Reading the interface of a minibinder against HxcR

The target is HxcR, a putative bacterial type II secretion system protein, or possibly one domain of it: MLATLHTNDAVSAVNRLIDMGVEPFLLASSMLGVLAQRLVRRLCNQCKEEDPTAPGTWRPVGCPACNQTGYSGRTGIHELFCIDDDIRTLIHQGAGEQALRASAAKAGMFSLREDGERWIRSGATAPEEILRVTRDA

The starting binder has 69 residues: GPSIEEIKEFLADFVIENLPQYEDPVVIAFFYKDGKIEVEFSAKGVSDKESKEVAKIIAKALQEFVKNN

Backbone model:
């Protein structure tokens, strides 16, 4: 396949494959799912601080342990788009991305942003990191 | 066989542990054809040739995971 997917999330990949010439019936009959990963920086556990302007979230500070960046290491946020019978029907009908995403959300799929929110709440990353990688979706 | 959540965790862990050199976004599409799992892999700056080789590695690992669970 000459073209790459170049998508930022899992749901977008389906219509991208169709745009690249993959027949919808092939996707509907054989596709099991799509996993998308984005990487966000982890907050430095030595110096991160709870953000007084946004209770329950944390912000980077910077210390010798993190070379003054406020971050140490990375973690992944993920979106797994599962192709169930409702999705197969929508693909066969030529449904747009919004319809596919609505069906997946109803079936319990977490978007990249939603998956990232658990990392914000646990203090593993900052809201700015989640916004950085999900704004382009 | 494994649940959808187990597949998500397996693939997420596999990418983090075995493919850390690839820049995000990383996208993995997977298919079931003729009794086999097939994969398409995409990452920033990766050629079609390299994408196909990585896809084969992922497909083999996922096939083994599914067989063992």
């Amino acid at each position: 396949m000459l073209a790459t997917l170049h998508t930022n999330d899992a749901v977008s990949a389906v219509n991208r494959l169709i745009d690249m010439g993959v027949e919808p019936f092939l996707l509907a009959s054989s596709m099991l799912g799509v996993l998308a990963q984005r990487l966000v920086r982890r907050l430095c556990n030595q110096c991160k601080e709870e953000d007084p302007t946004a209770p329950g979230t944390w912000r980077p500070v910077g210390c010798p342990a993190c070379n003054q960046t406020g971050y140490s290491g990375r973690t992944g946020i993920h979106e797994l788009f599962c192709i169930d019978d409702d999705i197969r029907t929508l693909i066969h009908q030529g449904a747009g991305e919004q319809a596919l995403r609505a069906s997946a959300a109803k079936a319990g799929m977490f978007s990249l942003r939603e998956d990232g929110e658990r990392w914000i709440r646990s203090g593993a990353t900052a809201p700015e990191e989640i916004l950085r990688v999900t704004r382009d979706a | 066989g494994p649940s959808i959540e187990e597949i998500k965790e397996f693939l997420a862990d596999f990418v983090i542990e075995n493919l850390p050199q690839y820049e995000d976004p990383v996208v993995i599409a997977f298919f079931y054809k003729d009794g086999k799992i097939e994969v398409e892999f995409s990452a920033k700056g990766v050629s079609d040739k390299e994408s196909k080789e990585v896809a084969k590695i992922i497909a083999k690992a996922l096939q083994e995971f599914v067989k063992n669970n």

The site centres on a target strand running from Leu32 to Leu39, which pairs backbone to backbone with the binder's first strand. The binder's first helix lies against the target's His78 and Leu80, and its second strand reaches the target loop around Leu5. All structures and outcomes here are computer predictions, not measurements. Each step makes substitutions in the incumbent, the best design so far, and is judged against it.

Val26Ser and Val27Thr alter the binder's first strand, where Val26 forms a backbone hydrogen bond with the target's Gln37 and Val27 rests on its Leu5. Is predicted binding worse or better with this variant? Worse, most likely. Ser26 keeps the backbone bond, but Thr27 only grazes the target, and the salt bridge from the binder's Asp24 to the target's Arg38 disappears. Putting a hydroxyl where a methyl group met leucine may be part of the cost.

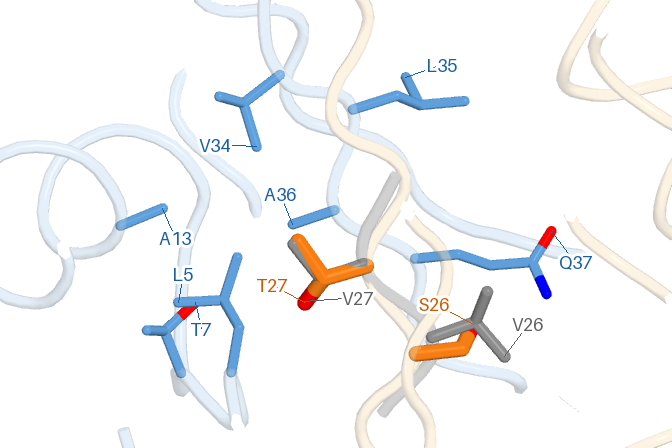
Val26Ser and Val27Thr near the target's Leu5, Leu35 and Gln37, with old side chains gray, new ones orange and target residues blue. Throughout, dashed lines are the polar contacts of just the one model drawn; the text counts only contacts that most of the models share.

Further along that strand come Ala29Ile and Phe30Leu. Ala29 hardly reaches the target, while Phe30 pairs with the backbone of target residues Leu32 and Gly33 and contacts both, along with Val34 and Leu80. Can these substitutions be regarded as beneficial? No, they are predicted to be inconsequential. Ile29 gains the target's Met31 and Val34, while Leu30 keeps its backbone bonds but lies against Leu32 alone. Gains and losses may cancel.

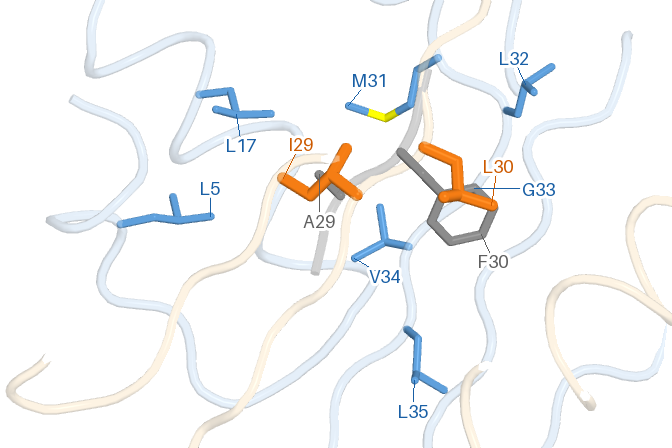
Ala29Ile and Phe30Leu beside the target's Met31, Leu32, Gly33 and Val34.

Asp24Phe replaces a binder loop residue that touches the target's Arg38 and Leu39 and forms a salt bridge with the arginine. Phe31Leu replaces a strand residue lying on the target's Leu27, Ser30 and Met31. Could they give the binder a tighter hold? No, the modelled hold is far looser. The binder shifts, Phe24 meets Arg38 with no charge to offer, and Leu31 moves to the target's Leu32. Losing both an ion pair and a broad aromatic contact is a plausible cause.

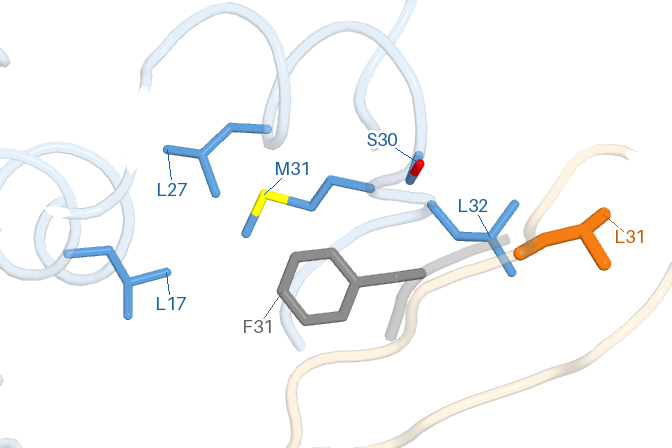
Phe31Leu with the target's Leu27, Ser30, Met31 and Leu32.

Ile28Leu and Phe30Met both sit in the binder's first strand. Ile28 holds the target's Leu35 through the backbone, and Phe30 spans its Leu32 to Val34 and Leu80. Does this pair sacrifice binding strength? No, predicted strength improves, and the variant becomes the incumbent. Both positions keep their backbone bonds, Leu28 now also nestles against Leu35, and Met30 contacts Gly33 and Val34. These more flexible nonpolar side chains may fit better, though neither can be credited alone.

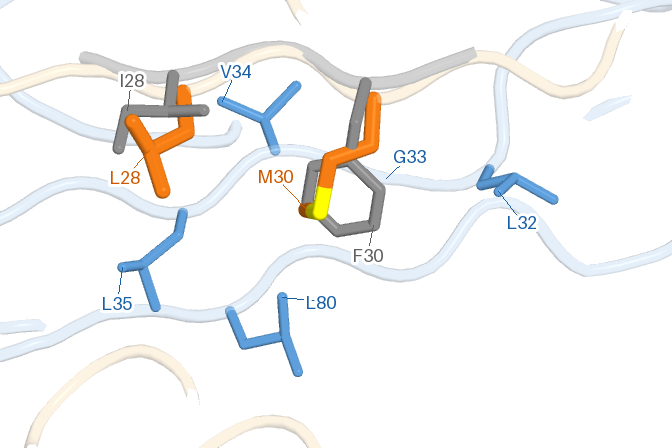
Ile28Leu and Phe30Met along the target's Leu32 to Leu35, with Leu80.

In the binder's loop, Glu23 forms a salt bridge with the target's Arg74. At the other end of the strand, Tyr32 pairs with the backbone of the target's Ser30 and leans on its Leu32. Do Glu23Arg and Tyr32Leu weaken or strengthen binding? Neither; the prediction is steady, so the incumbent stays. Leu32 of the binder reproduces the tyrosine's contacts. Arg23 brings a like charge near Arg74 at no evident cost, suggesting that this bridge contributes little.

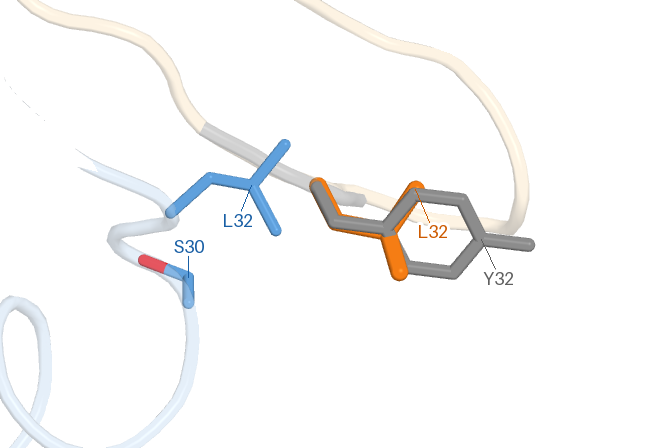
Tyr32Leu beside the target's Ser30 and Leu32.

Leu28Phe changes the binder residue that pairs with and rests on the target's Leu35. It comes with Ile37Tyr in the second strand, where the isoleucine just brushes the target's Leu32. Does binding get worse or better in the model? Worse, most likely. Phe28 keeps the same contacts, and Tyr37 settles against Leu32. The contacts do not explain the decline, although two added rings might be hard to accommodate.

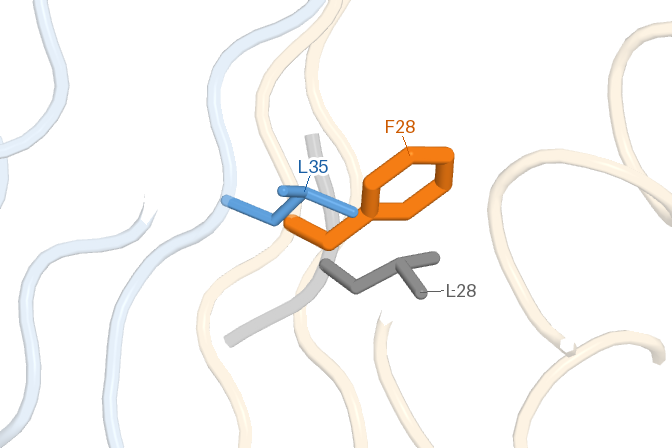
Leu28Phe next to the target's Leu35.

Ser42, in the binder's second strand, touches the target's Leu5 and hydrogen bonds to its backbone. Asp48, in the second helix, contacts the target's Leu2. Are Ser42Glu and Asp48Glu beneficial for engaging the target? No, their computed effect is negligible. Glu42 reaches the target's Leu2, Ala3 and the backbone of His6, while Glu48 makes no lasting contact. One set of loop contacts appears to stand in for another.

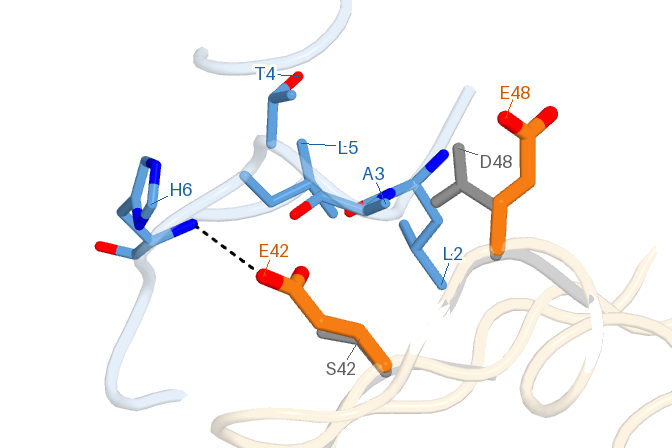
Ser42Glu and Asp48Glu by the target loop from Leu2 to His6.

Asp24Pro is paired with Tyr32Leu. In the incumbent, Asp24 has its salt bridge to the target's Arg38 and a hydrogen bond to the backbone of Leu39, while Tyr32 meets the target's Ser30 and Leu32. Could this variant grip more tightly? No, a looser grip is expected. Pro24 still touches both partners but loses both polar interactions. Since Tyr32Leu again preserves its contacts and was tolerated earlier, the proline is the likelier cause.

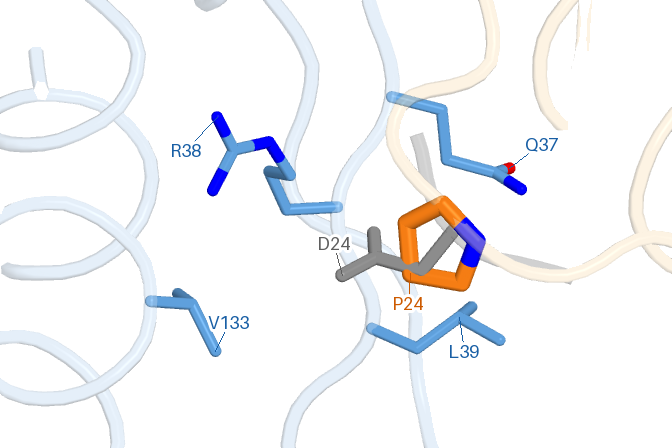
Asp24Pro near the target's Arg38 and Leu39.

Val15Glu changes a residue in the binder's first helix that only skims the target's Leu35 and Gln37, and Glu23Ile changes the partner of the target's Arg74. Is binding strength sacrificed? Yes, according to the prediction. Glu15 contacts Leu35 and hydrogen bonds to the target's His78, while Ile23 has no stable partner. The binder's Lys8 loses the target's His78, Leu80 and Asp115. As position 23 tolerated a charge reversal, the disturbed helix contacts seem the better explanation.

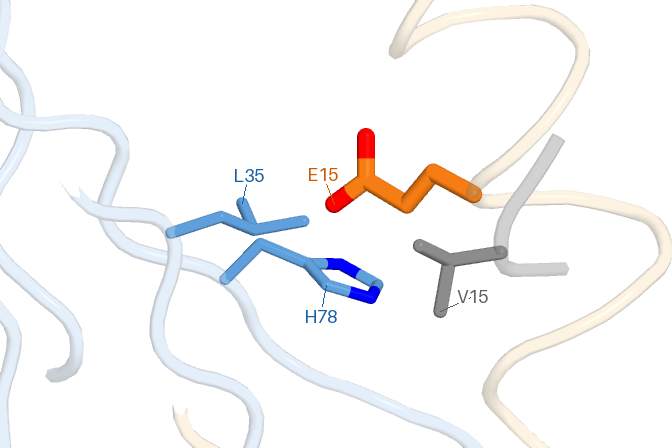
Val15Glu with the target's Leu35 and His78, the old binder overlaid on the new pose.

Lys8Ser replaces that helix lysine, which lies on the target's His78 and Leu80 and forms a salt bridge with Asp115. Asp24Glu lengthens the binder's acid beside the target's Arg38 and Leu39. Do they weaken or strengthen binding? They are predicted to weaken it. Ser8 touches the target's Leu35 and Leu80 but gives up His78 and Asp115. Glu24 keeps the Arg38 bridge but loses Leu39. Either loss could matter.

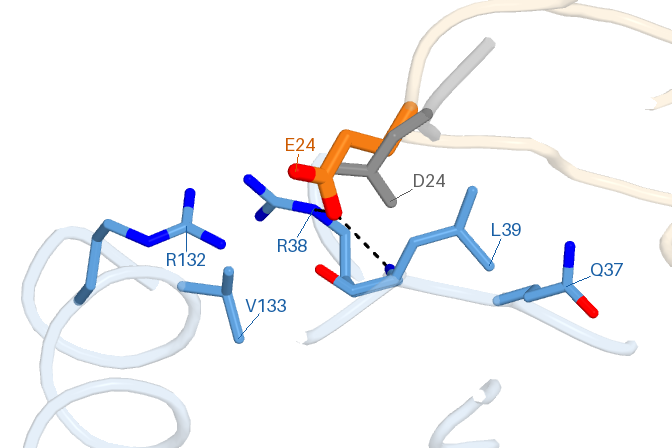
Asp24Glu among the target's Arg38, Leu39 and Arg132.

Ile4Met alters the binder helix where it touches the target's Cys82, and Ala29Met enlarges a strand residue that scarcely meets the target's Met31, Gly33 and Val34. Should we expect worse or better binding? Most likely neither. Met4 keeps Cys82, and Met29 reaches the target's Leu5, Leu17, Met31 and Val34, while the binder's Ser42 comes off Leu5. There seems to be room at position 29, but filling it brings no net gain here.

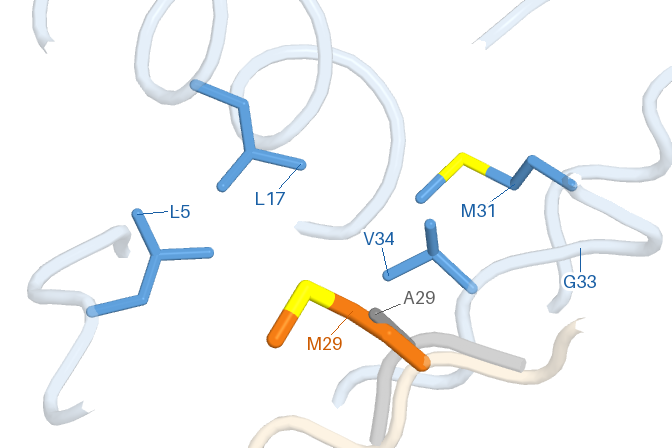
Ala29Met with the target's Leu5, Leu17, Met31 and Val34.

Asp24Glu returns with Phe31Ser, changing the binder's links to the target's Arg38 and Leu39 at one end of the strand and to Ser30 and Met31 at the other. Can this be regarded as beneficial? No, it is computed to be detrimental. This time Glu24 finds no consistent contact, and Ser31 is barely within reach of the target. A small polar side chain probably cannot cover the surface that the ring did, and the longer acid seems a less dependable partner than aspartate.

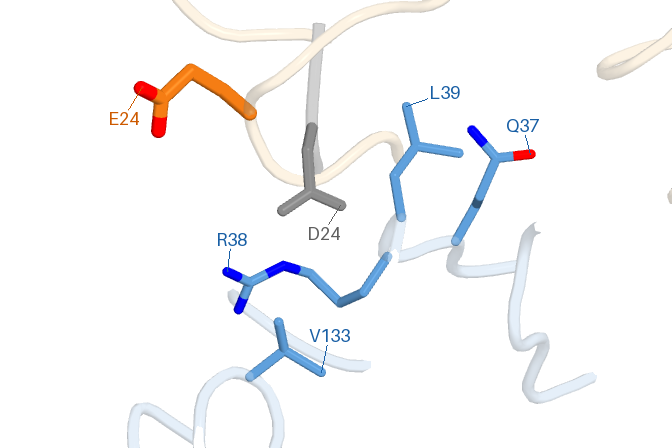
Asp24Glu beside the target's Gln37, Arg38 and Leu39.

Phe31Val and Ile37Tyr replace the binder's ring on the target's Ser30 and Met31 and its isoleucine at the fringe of Leu32. Could they tighten the hold? No, the predicted hold is much looser. Val31 retains only Ser30, Tyr37 rests on Leu32, and the binder's Lys8 loses its bridge to the target's Asp115. Every replacement of Phe31 has accompanied a decline, which suggests that the ring matters, but Ile37Tyr has also fared poorly before.

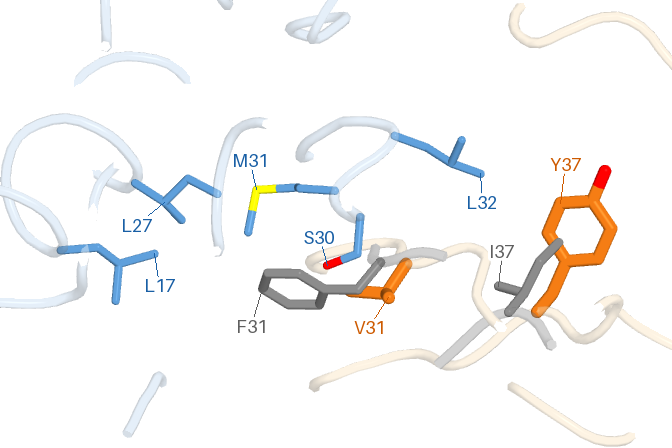
Phe31Val and Ile37Tyr near the target's Ser30, Met31 and Leu32.

Val26Ser is now combined with Ser42Glu. The binder's Val26 pairs with the backbone of the target's Gln37, and Ser42 touches and hydrogen bonds to its Leu5. Does the combination sacrifice binding strength? No, modelled strength improves, and this becomes the incumbent. Ser26 lies against the target's Arg38, Glu42 meets Thr4, and the binder shifts. Its strand slides by one residue, so Val27 now pairs with the target's Gln37 and Ala29 with Leu35. Neither substitution brought a gain with its earlier partner, so the benefit plausibly comes from the new alignment.

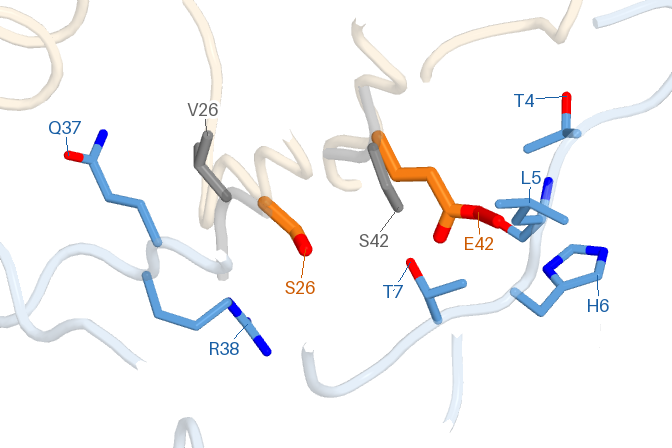
Val26Ser and Ser42Glu with the target's Thr4, Leu5, Gln37 and Arg38, the old binder overlaid on the new pose.

Val27Thr changes the binder residue now paired with the target's Gln37, and Lys52Glu reverses a charge in the second helix that only brushes the target's Leu2 and Ala3. Is binding weakened or strengthened? The model has it greatly weakened. Thr27 loses the backbone bond, Glu52 holds no contact, and the binder moves again, recovering some older contacts such as Asp24 against the target's Arg38. Both variants carrying Thr27 decline, hinting that valine suits this position in either alignment.

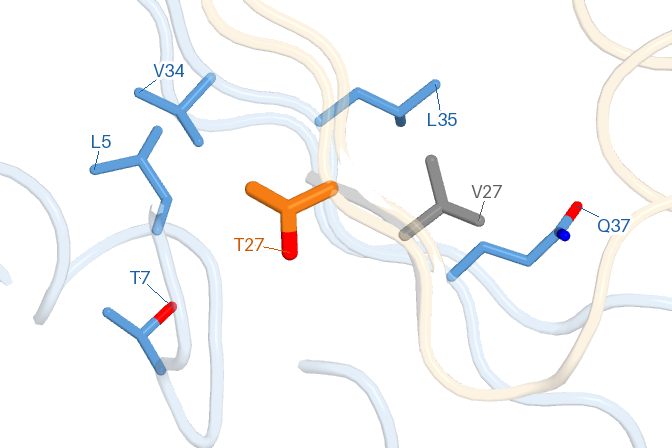
Val27Thr near the target's Leu5, Val34, Leu35 and Gln37.

Ala29Gly trims the binder residue whose backbone pairs with the target's Leu35, and Glu42Tyr replaces the one touching its Thr4. Does predicted binding get worse or better? Most likely neither. Gly29 keeps the backbone bond, which needs no side chain, and Tyr42 contacts the target's His6. The binder's Glu40 trades the target's Leu5 for a salt bridge with Arg16, perhaps an even exchange.

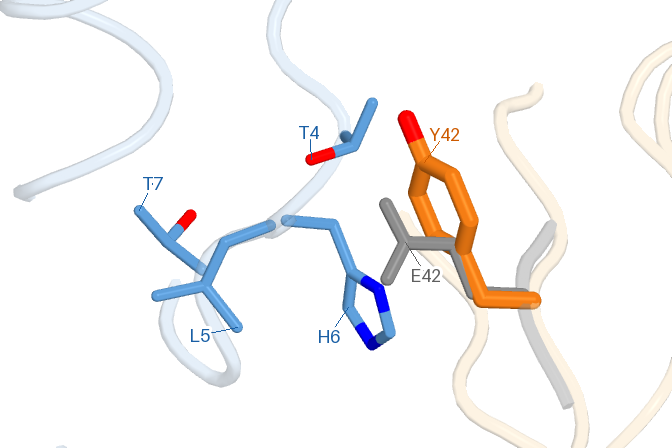
Glu42Tyr beside the target's Thr4, Leu5 and His6.

The binder's Tyr32 now rests on the target's Ser30 and Met31. Its loop neighbour Lys33 contacts the target's Ser29, Ser30 and Leu32, with its charge close to Arg88. Are Tyr32Phe and Lys33Leu beneficial? No, they make little predicted difference. Phe32 keeps both contacts, so the hydroxyl looks dispensable. Leu33 removes the like charge but also loses a hydrogen bond to Ser29, and these effects may balance.

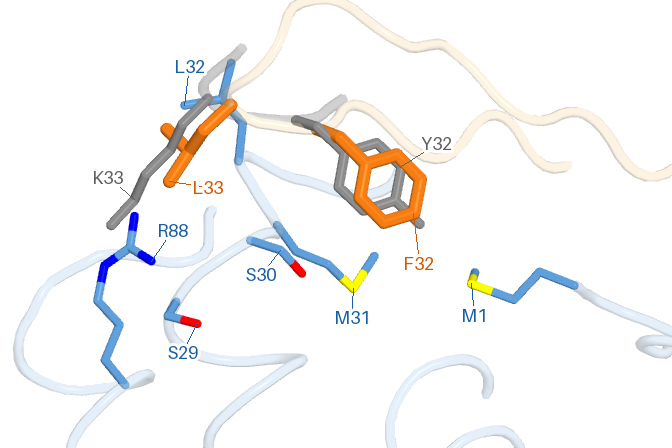
Tyr32Phe and Lys33Leu with the target's Ser29, Ser30, Met31, Leu32 and Arg88.

Lys8Arg changes the binder's helix contact with the target's Leu35 and His78, and Met30Arg its strand contact with Met31 and Val34. Could these give a tighter hold? No, the computed hold stays similar. Arg8 forms a salt bridge with the target's Asp115 but also approaches Arg118. Arg30 keeps both contacts and adds the target's Leu17, so arginine's long hydrocarbon stem may be standing in for methionine.

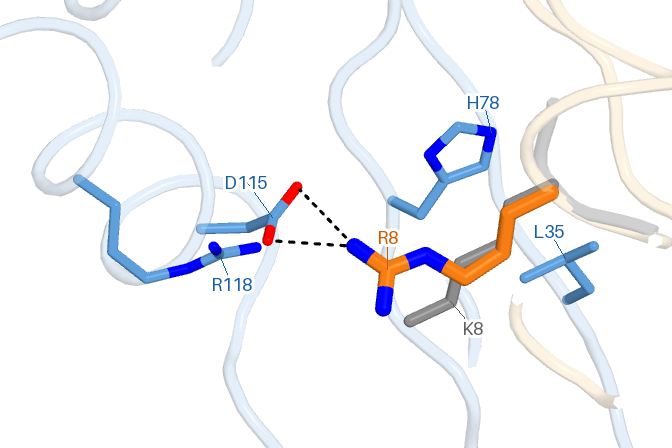
Lys8Arg among the target's Leu35, His78, Asp115 and Arg118.

The best design carries Val26Ser, Ile28Leu, Phe30Met and Ser42Glu. It is predicted to bind far better than the start, with a confidently modelled interface: GPSIEEIKEFLADFVIENLPQYEDPSVLAMFYKDGKIEVEFEAKGVSDKESKEVAKIIAKALQEFVKNN

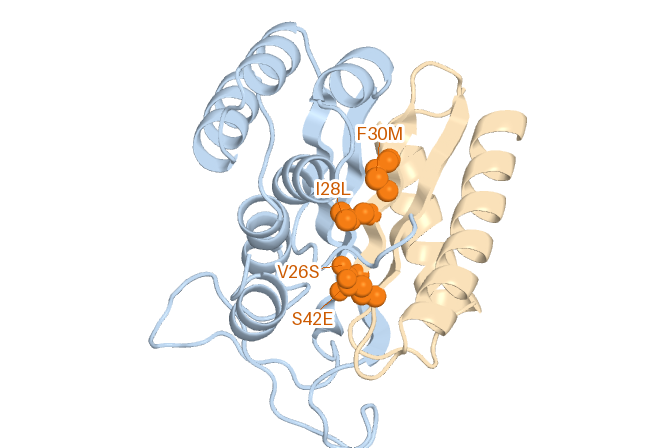
The final complex, with the target pale blue, the binder pale orange and side chains that differ from the start as orange spheres.

For this target, the predictions favor a binder strand that pairs along the exposed backbone. In the best design, binder positions 27, 29, 31 and 33 bond to the target's Gln37, Leu35, Leu32 with Gly33, and Ser30, respectively. Between them, leucine at 28 meets the target's Leu5, Ala13 and Ala36, a long side chain at 30 covers Met31 and Val34, and an aromatic ring at 32 lies on Ser30 and Met31. Serine at 26 with glutamate at 42 accompanies this alignment. The binder's helix adds Ile4 on the target's Leu80, a long basic residue at 8 by His78, and Ile16 on Leu39 and Arg74.

The predictions also favor keeping the binder's Val27, Phe31 and Asp24, which ends up in a salt bridge with the target's Arg132. They argue against threonine at 27, smaller side chains at 31, tyrosine at 37 and replacing Asp24, while positions 29, 32 and 33 appear more forgiving. Because substitutions came in pairs, and many preceded the strand's shift, each of these preferences remains an inference.